# Single replacements in a nanobody against a TonB C-terminal domain-containing protein

Target, a TonB C-terminal domain-containing protein from Helicobacteraceae (possibly one domain of it): MGEEEQEFLEDNLRTIGAITQRYLKYPSIAGQLGQEGINAVEFYLHPNGDISDLRLIRSVGYTLLDKNSLKTIEVAYKDYPRPKTKTKIRIKVYYKIYGR

Starting binder, a 120-residue nanobody (VHH): DVQLVESGGGLVQAGGSLGLSCAASGTTSVALAMGWYRQAPGKQREMVATSAIASPPIYADSAKGRFTISRDNAKNTVYLQMNSLKPEDTAVYYCNYVKNEGPGSVKSYWGQGTQVTVSS

A model of the two together, with the target as the first chain:
Amino acid sequence: MGEEEQEFLEDNLRTIGAITQRYLKYPSIAGQLGQEGINAVEFYLHPNGDISDLRLIRSVGYTLLDKNSLKTIEVAYKDYPRPKTKTKIRIKVYYKIYGR
Amino acid sequence: DVQLVESGGGLVQAGGSLGLSCAASGTTSVALAMGWYRQAPGKQREMVATSAIASPPIYADSAKGRFTISRDNAKNTVYLQMNSLKPEDTAVYYCNYVKNEGPGSVKSYWGQGTQVTVSS
């Protein structure tokens, strides 16, 4: 990983995570079934703001949540900061149920 | 806080029917999901039926073809019609209400339960 990519991640990865979480809608059925946990996704973020090679790299064990995380990236990426060079992004997506 | 009032439990003979009702109060929002769970003595609580916004109902295998969940969103009320009851359906039935708490978060509320007893 080059110096520009590393600097971008150090400056922006928390912001990308926060933007992703801001768009995150809990699937109604997943909430009803008590599904929660953490999955992780990976993609390339391009200087023009596009993404490529979006994939799940860690499953939470529930298809509804895993698919929802991928769908969320496809909406949220338009608000991400843009790197100078193509940069690999790996982020965790958090689903939490309170009041158990 | 959301409060849940369950009703409709009781004693019934095998082959009979019961209708359960659960009304949610203390909120003006529509539940993300509402459903019914049950717990028999010595067993873990299990899902019976769930009703979620913009989705078909989901039933446990033991309930399919015999139980029907329905929902009145205007009244924040969920119903469970139970037909062809069997002794193994004997349990405390709990109402569940799932509220959206913001990004990536929900809060789950539970009723106190209503006893259903099916005699042979």

The site included a target helix carrying S28, I29, G31, Q32 and L33, the preceding loop from L24 to P27, and a strand from Y94 to Y98. At the start, the binder's CDR1 and CDR2 rested against the helix. CDR3 ran beside the strand, with binder G104, V106 and S108 making backbone hydrogen bonds along target K96 and Y98.

Numbering is sequential along each chain and follows no antibody scheme. All structures and binding effects here were inferred by computation, and none was measured.

## 1. S55->T

Replacing binder S55 with threonine in CDR2 left the ranking about level. Both residues lay against target I29, and the added methyl group found no new partner. The starting design remained the baseline.

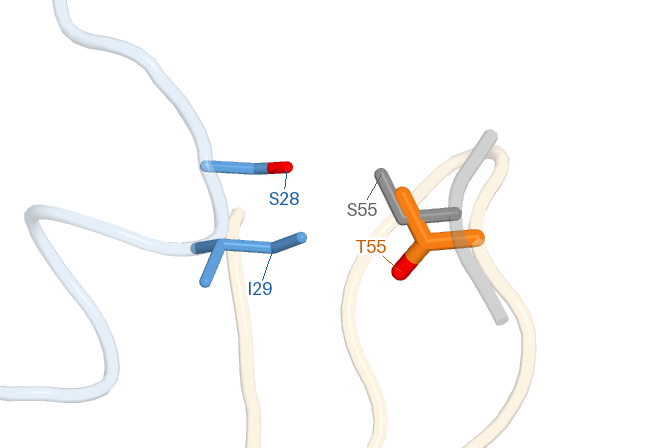
Binder S55->T, with the old side chain in gray, the new one in orange, and target S28 and I29 in blue. These views use one predicted model apiece and draw its polar contacts as dashes; only those that persist from model to model count as bonds in the text.

## 2. G104->L

The design with G104->L in CDR3 ranked lower than the baseline. The glycine had formed backbone hydrogen bonds with target L24 and K96. With leucine, the binder could not be placed reliably, so no new contacts were available to explain the drop. Glycine stayed.

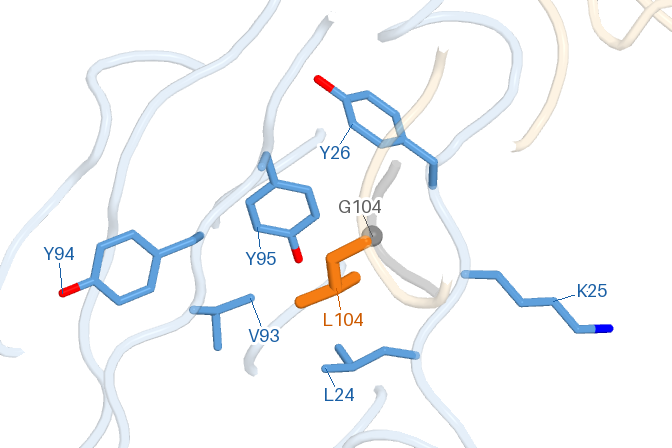
Binder G104->L beside target L24 to Y26 and V93 to Y95.

## 3. N100->R

The CDR3 replacement N100->R was expected to help. The asparagine had made no consistent contact with the target, whereas arginine hydrogen-bonded to the backbone of target Y26. Its greater length probably brought a hydrogen-bond donor within reach of the loop. This design became the baseline.

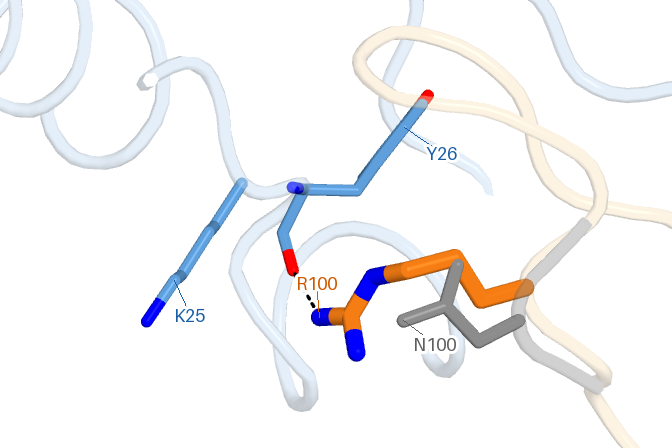
Binder N100->R with target K25 and Y26.

## 4. S105->P

With S105->P in CDR3, the design scored far below the baseline. The serine had rested against target K96 and Y98, and the proline variant gave no dependable binding arrangement. Proline restricts the backbone and lacks an amide hydrogen, so it may have distorted the stretch that paired with the target strand. It was discarded.

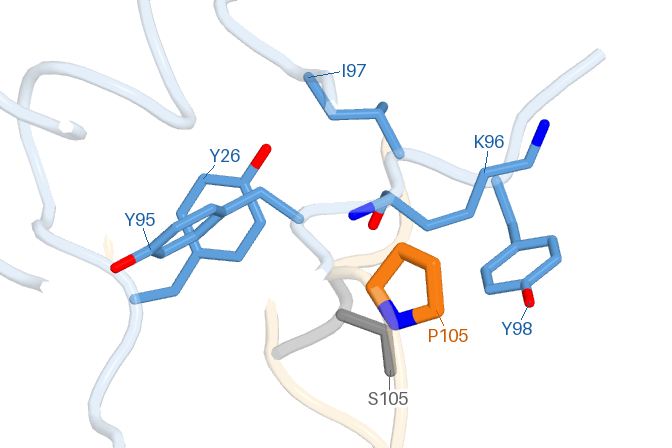
Binder S105->P laid onto the earlier design's pose, with target Y26 and Y95 to Y98.

## 5. S105->V

S105->V made little difference to the ranking. Valine kept the contact with target Y98 but not the one with K96. Like serine, it readily adopts an extended backbone, which suggested that conformation mattered more here than side-chain polarity. The baseline kept S105.

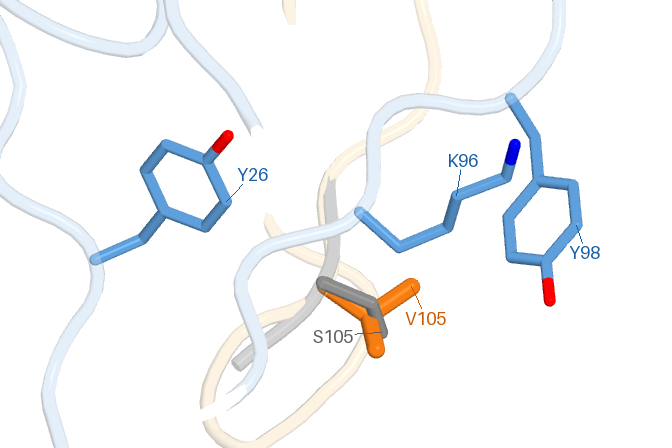
Binder S105->V near target Y26, K96 and Y98.

## 6. S108->G

Exchanging binder S108 for glycine lowered the ranking. This CDR3 serine had paired with target Y98, backbone to backbone, and the variant's position on the target was uncertain. Glycine can make the same bond in principle, but its flexibility may have loosened this end of the pairing. Serine was retained.

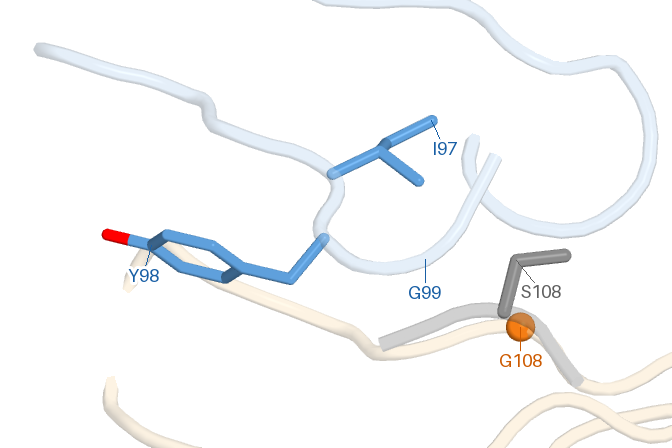
Binder S108->G alongside target I97, Y98 and G99.

## 7. G104->S

G104->S was expected to hurt. Serine preserved the glycine's backbone bond with target K96, touched L24, and added hydrogen bonds to target Q21 and the backbone of Y94. These gains did not explain the result, although burying a hydroxyl can cost more than its new bonds repay. The replacement was dropped.

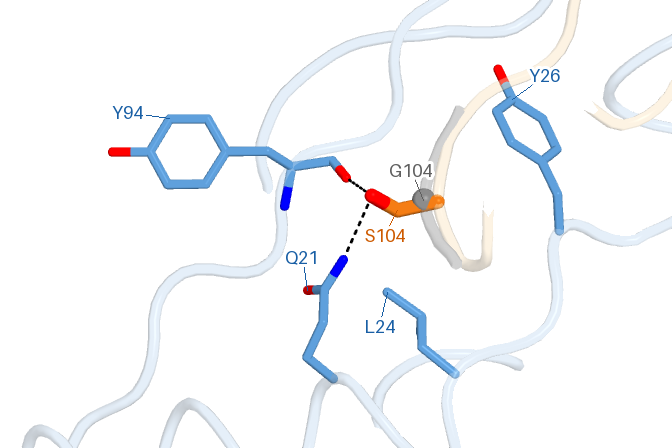
Binder G104->S among target Q21, L24, Y26 and Y94.

## 8. V106->M

The design carrying V106->M in CDR3 scored above the baseline. Methionine kept the backbone bonds with target K96 and Y98 and the contact with Y26, while trading target I97 for G31. Elsewhere, binder A52 lost contact with target S28.

The longer, flexible side chain apparently reached the helix while its backbone stayed paired with the strand. Having no side chain, target G31 may have left room for it. M106 joined R100 in the baseline.

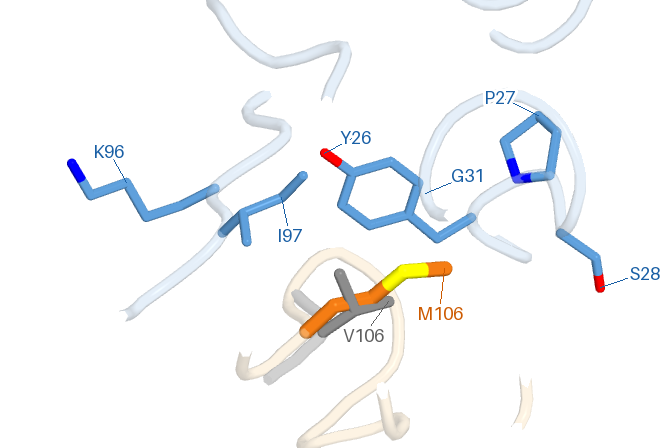
Binder V106->M with target Y26 to S28, G31, K96 and I97.

## 9. G104->L

On the baseline containing R100 and M106, G104->L ranked about even. Leucine held the backbone bond with target K96 and settled against target L24, V93 and Y95. Binder L32 also gained contact with target Q32, but binder P103 parted from target L24, so gains and losses may have offset each other.

The same replacement had ranked lower in design 2, so its effect depended on the surrounding sequence. The baseline kept glycine.

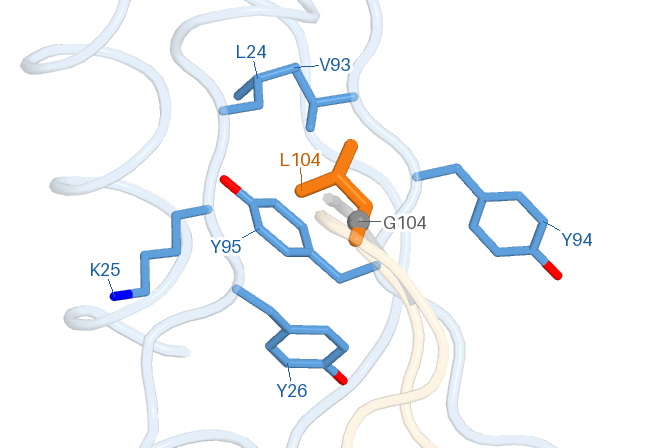
Binder G104->L with target L24 to Y26 and V93 to Y95.

## 10. R100->Y

Binder R100->Y ranked far lower. In this baseline, arginine hydrogen-bonded to target S28 and the backbone of Y26, whereas tyrosine found no lasting partner. Binder P103 also lost its contact with target L24 and its backbone bond with Y26, though binder M106 gained target I97.

Neither asparagine nor tyrosine had engaged the loop, which suggested a need for arginine's flexible reach and hydrogen-bond donors. Arginine remained.

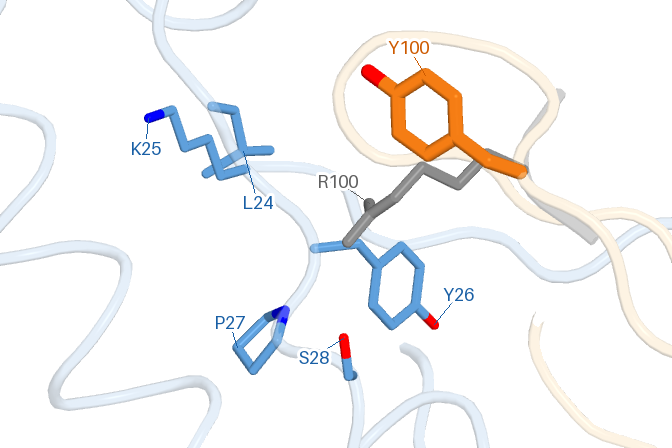
Binder R100->Y beside target L24 to S28.

## 11. T50->P

T50->P in CDR2 ranked higher than the baseline. Threonine had lain against target Q32 and hydrogen-bonded to it through both backbone and side chain. Proline instead met target L33, a suitable partner for its nonpolar ring.

Target Q32 acquired other partners: a hydrogen bond with the backbone of binder M34, and both a hydrogen bond and close contact with binder S51. This rearrangement seemed to outweigh a lost contact between binder L32 and target S28. P50 was carried forward with R100 and M106.

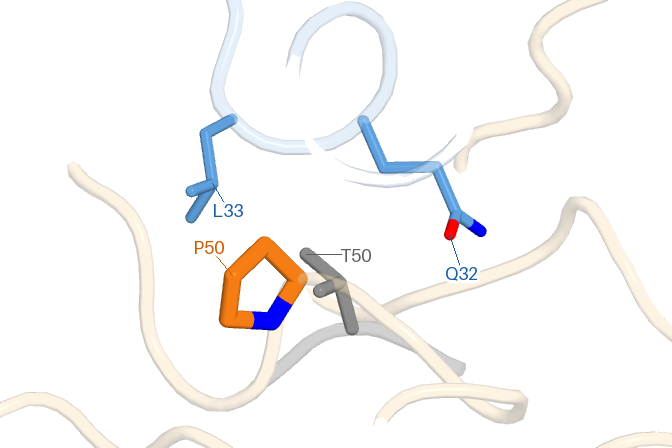
Binder T50->P with target Q32 and L33.

## 12. V98->E

Replacing binder V98 with glutamate in CDR3 was expected to hurt badly. Valine had fitted against target G31 and Q32, while glutamate only grazed those residues and I97. Binder P103 lost its contact with target L24 and its backbone bond with Y26, although binder M106 picked up target I97.

A carboxylate was probably costly to bury here without a compensating partner. The baseline was unchanged.

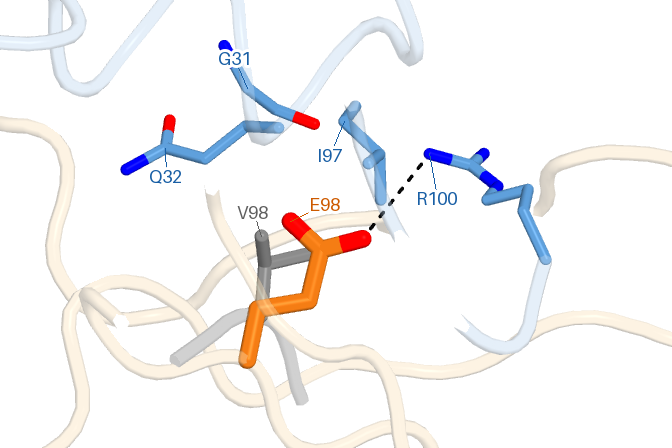
Binder V98->E near the target's G31, Q32, I97 and R100.

## 13. V98->A

The V98->A design scored below the baseline. Alanine still touched target Q32 but no longer reached G31. Binder R100 gained a contact against target Y26, while binder P103 lost its backbone bond to that residue. Together with the glutamate result, this pointed to a preference for moderate nonpolar bulk, and valine stayed.

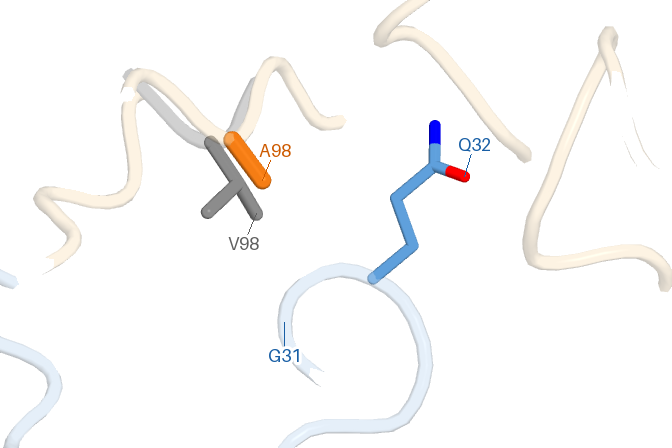
Binder V98->A with target G31 and Q32.

## 14. P103->L

With P103->L in CDR3, the ranking fell sharply. Proline had nestled against target Q21 and L24 and made a backbone hydrogen bond with Y26. The leucine variant yielded no trustworthy model of the complex. Since leucine is also nonpolar, the ring's compact shape or its restraint on the loop was the likelier asset. P103 was kept.

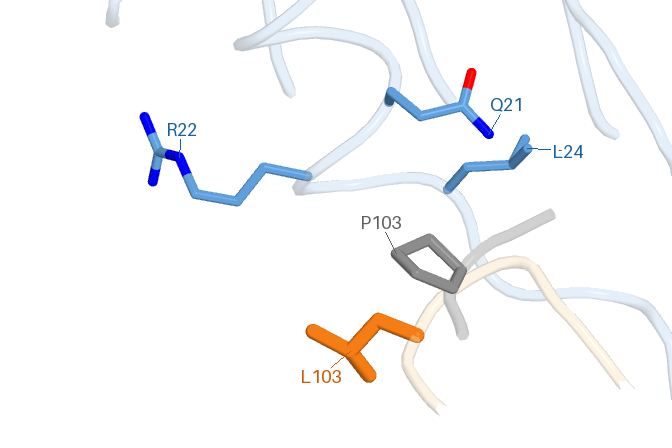
Binder P103->L beside target Q21, R22 and L24.

## 15. P50->G

P50->G scored far below the baseline. Glycine's backbone hydrogen-bonded to target Q32, but the contact with target L33 vanished, as did the links from binder M34 and S51 to Q32. New contacts from binder A52 to target Q32 and from binder P103 to target R22 did not compensate.

Proline probably supplied both a nonpolar surface and a backbone shape that positioned its neighbours. It remained in the baseline.

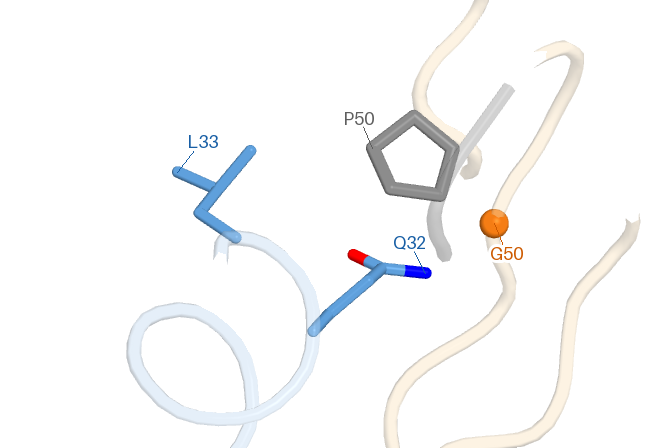
Binder P50->G with target Q32 and L33.

## 16. I53->V

The CDR2 replacement I53->V was expected to be roughly neutral. Isoleucine had leaned on target I29 and Q32, whereas the shorter valine only brushed Q32. That target residue also lost its bond with binder M34 and its contact with binder V98. The contacts did not explain why these losses cost so little. I53 was retained.

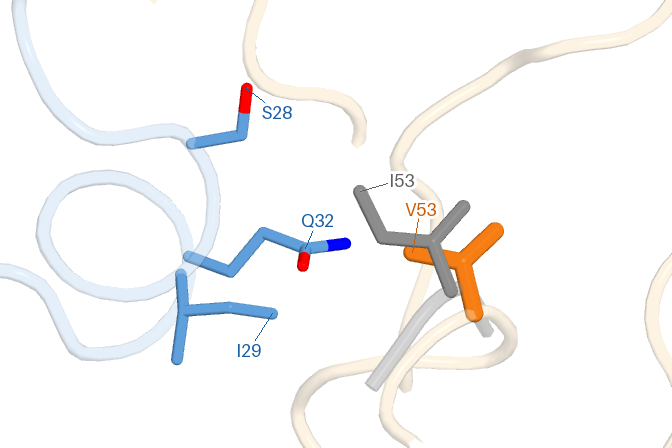
Binder I53->V near target S28, I29 and Q32.

## The final design

The best design overall was design 11: DVQLVESGGGLVQAGGSLGLSCAASGTTSVALAMGWYRQAPGKQREMVAPSAIASPPIYADSAKGRFTISRDNAKNTVYLQMNSLKPEDTAVYYCNYVKREGPGSMKSYWGQGTQVTVSS

It combined N100->R, V106->M and T50->P and ranked far higher than the start. Its interface was predicted with moderate confidence. The binder's framework also took part, with Y37 hydrogen-bonding to the backbone of target Q32 and M47 resting against target L33.

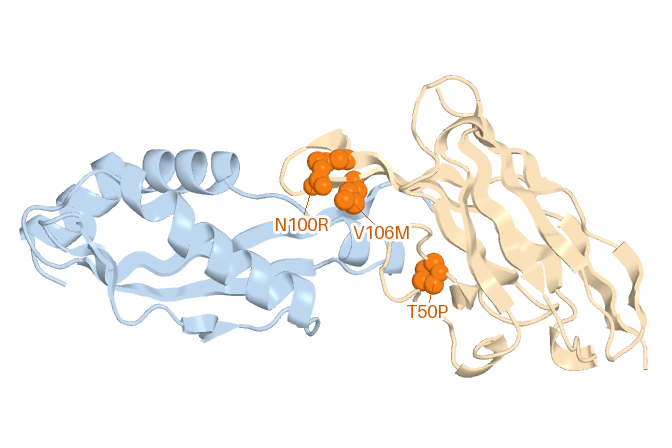
The whole final complex, with the target in pale blue, the binder in pale orange, and the side chains that differ from the start as orange spheres.

## What this target wants from a binder

Along the target strand, the predictions favored an extended CDR3, with binder positions 104, 106 and 108 pairing through their backbones with target K96 and Y98. Methionine was preferred to valine at 106, lying against target Y26. Position 105 accepted serine or valine, serine outranked glycine at 108, and nothing tried at 104 surpassed glycine, even with added contacts.

At the target loop, they favored a long hydrogen-bond donor, arginine, at binder position 100 and a compact, rigid proline at 103. Both engaged the backbone of target Y26.

On the helix, they favored hydrogen-bond partners for target Q32, supplied by binder S51 and the backbones of A33 and M34, and nonpolar cover for target L33, supplied by binder M47, P50 and I58. A medium-sized nonpolar residue, valine, suited binder position 98, opposite target G31 and Q32. Binder positions 53 and 55 tolerated conservative replacements.

The predictions weighed most heavily against a binder with proline at 105, glycine at 50, glutamate at 98, tyrosine at 100 or leucine at 103. They also disfavored alanine at 98, serine at 104 and glycine at 108, while leucine at 104 was neutral at best.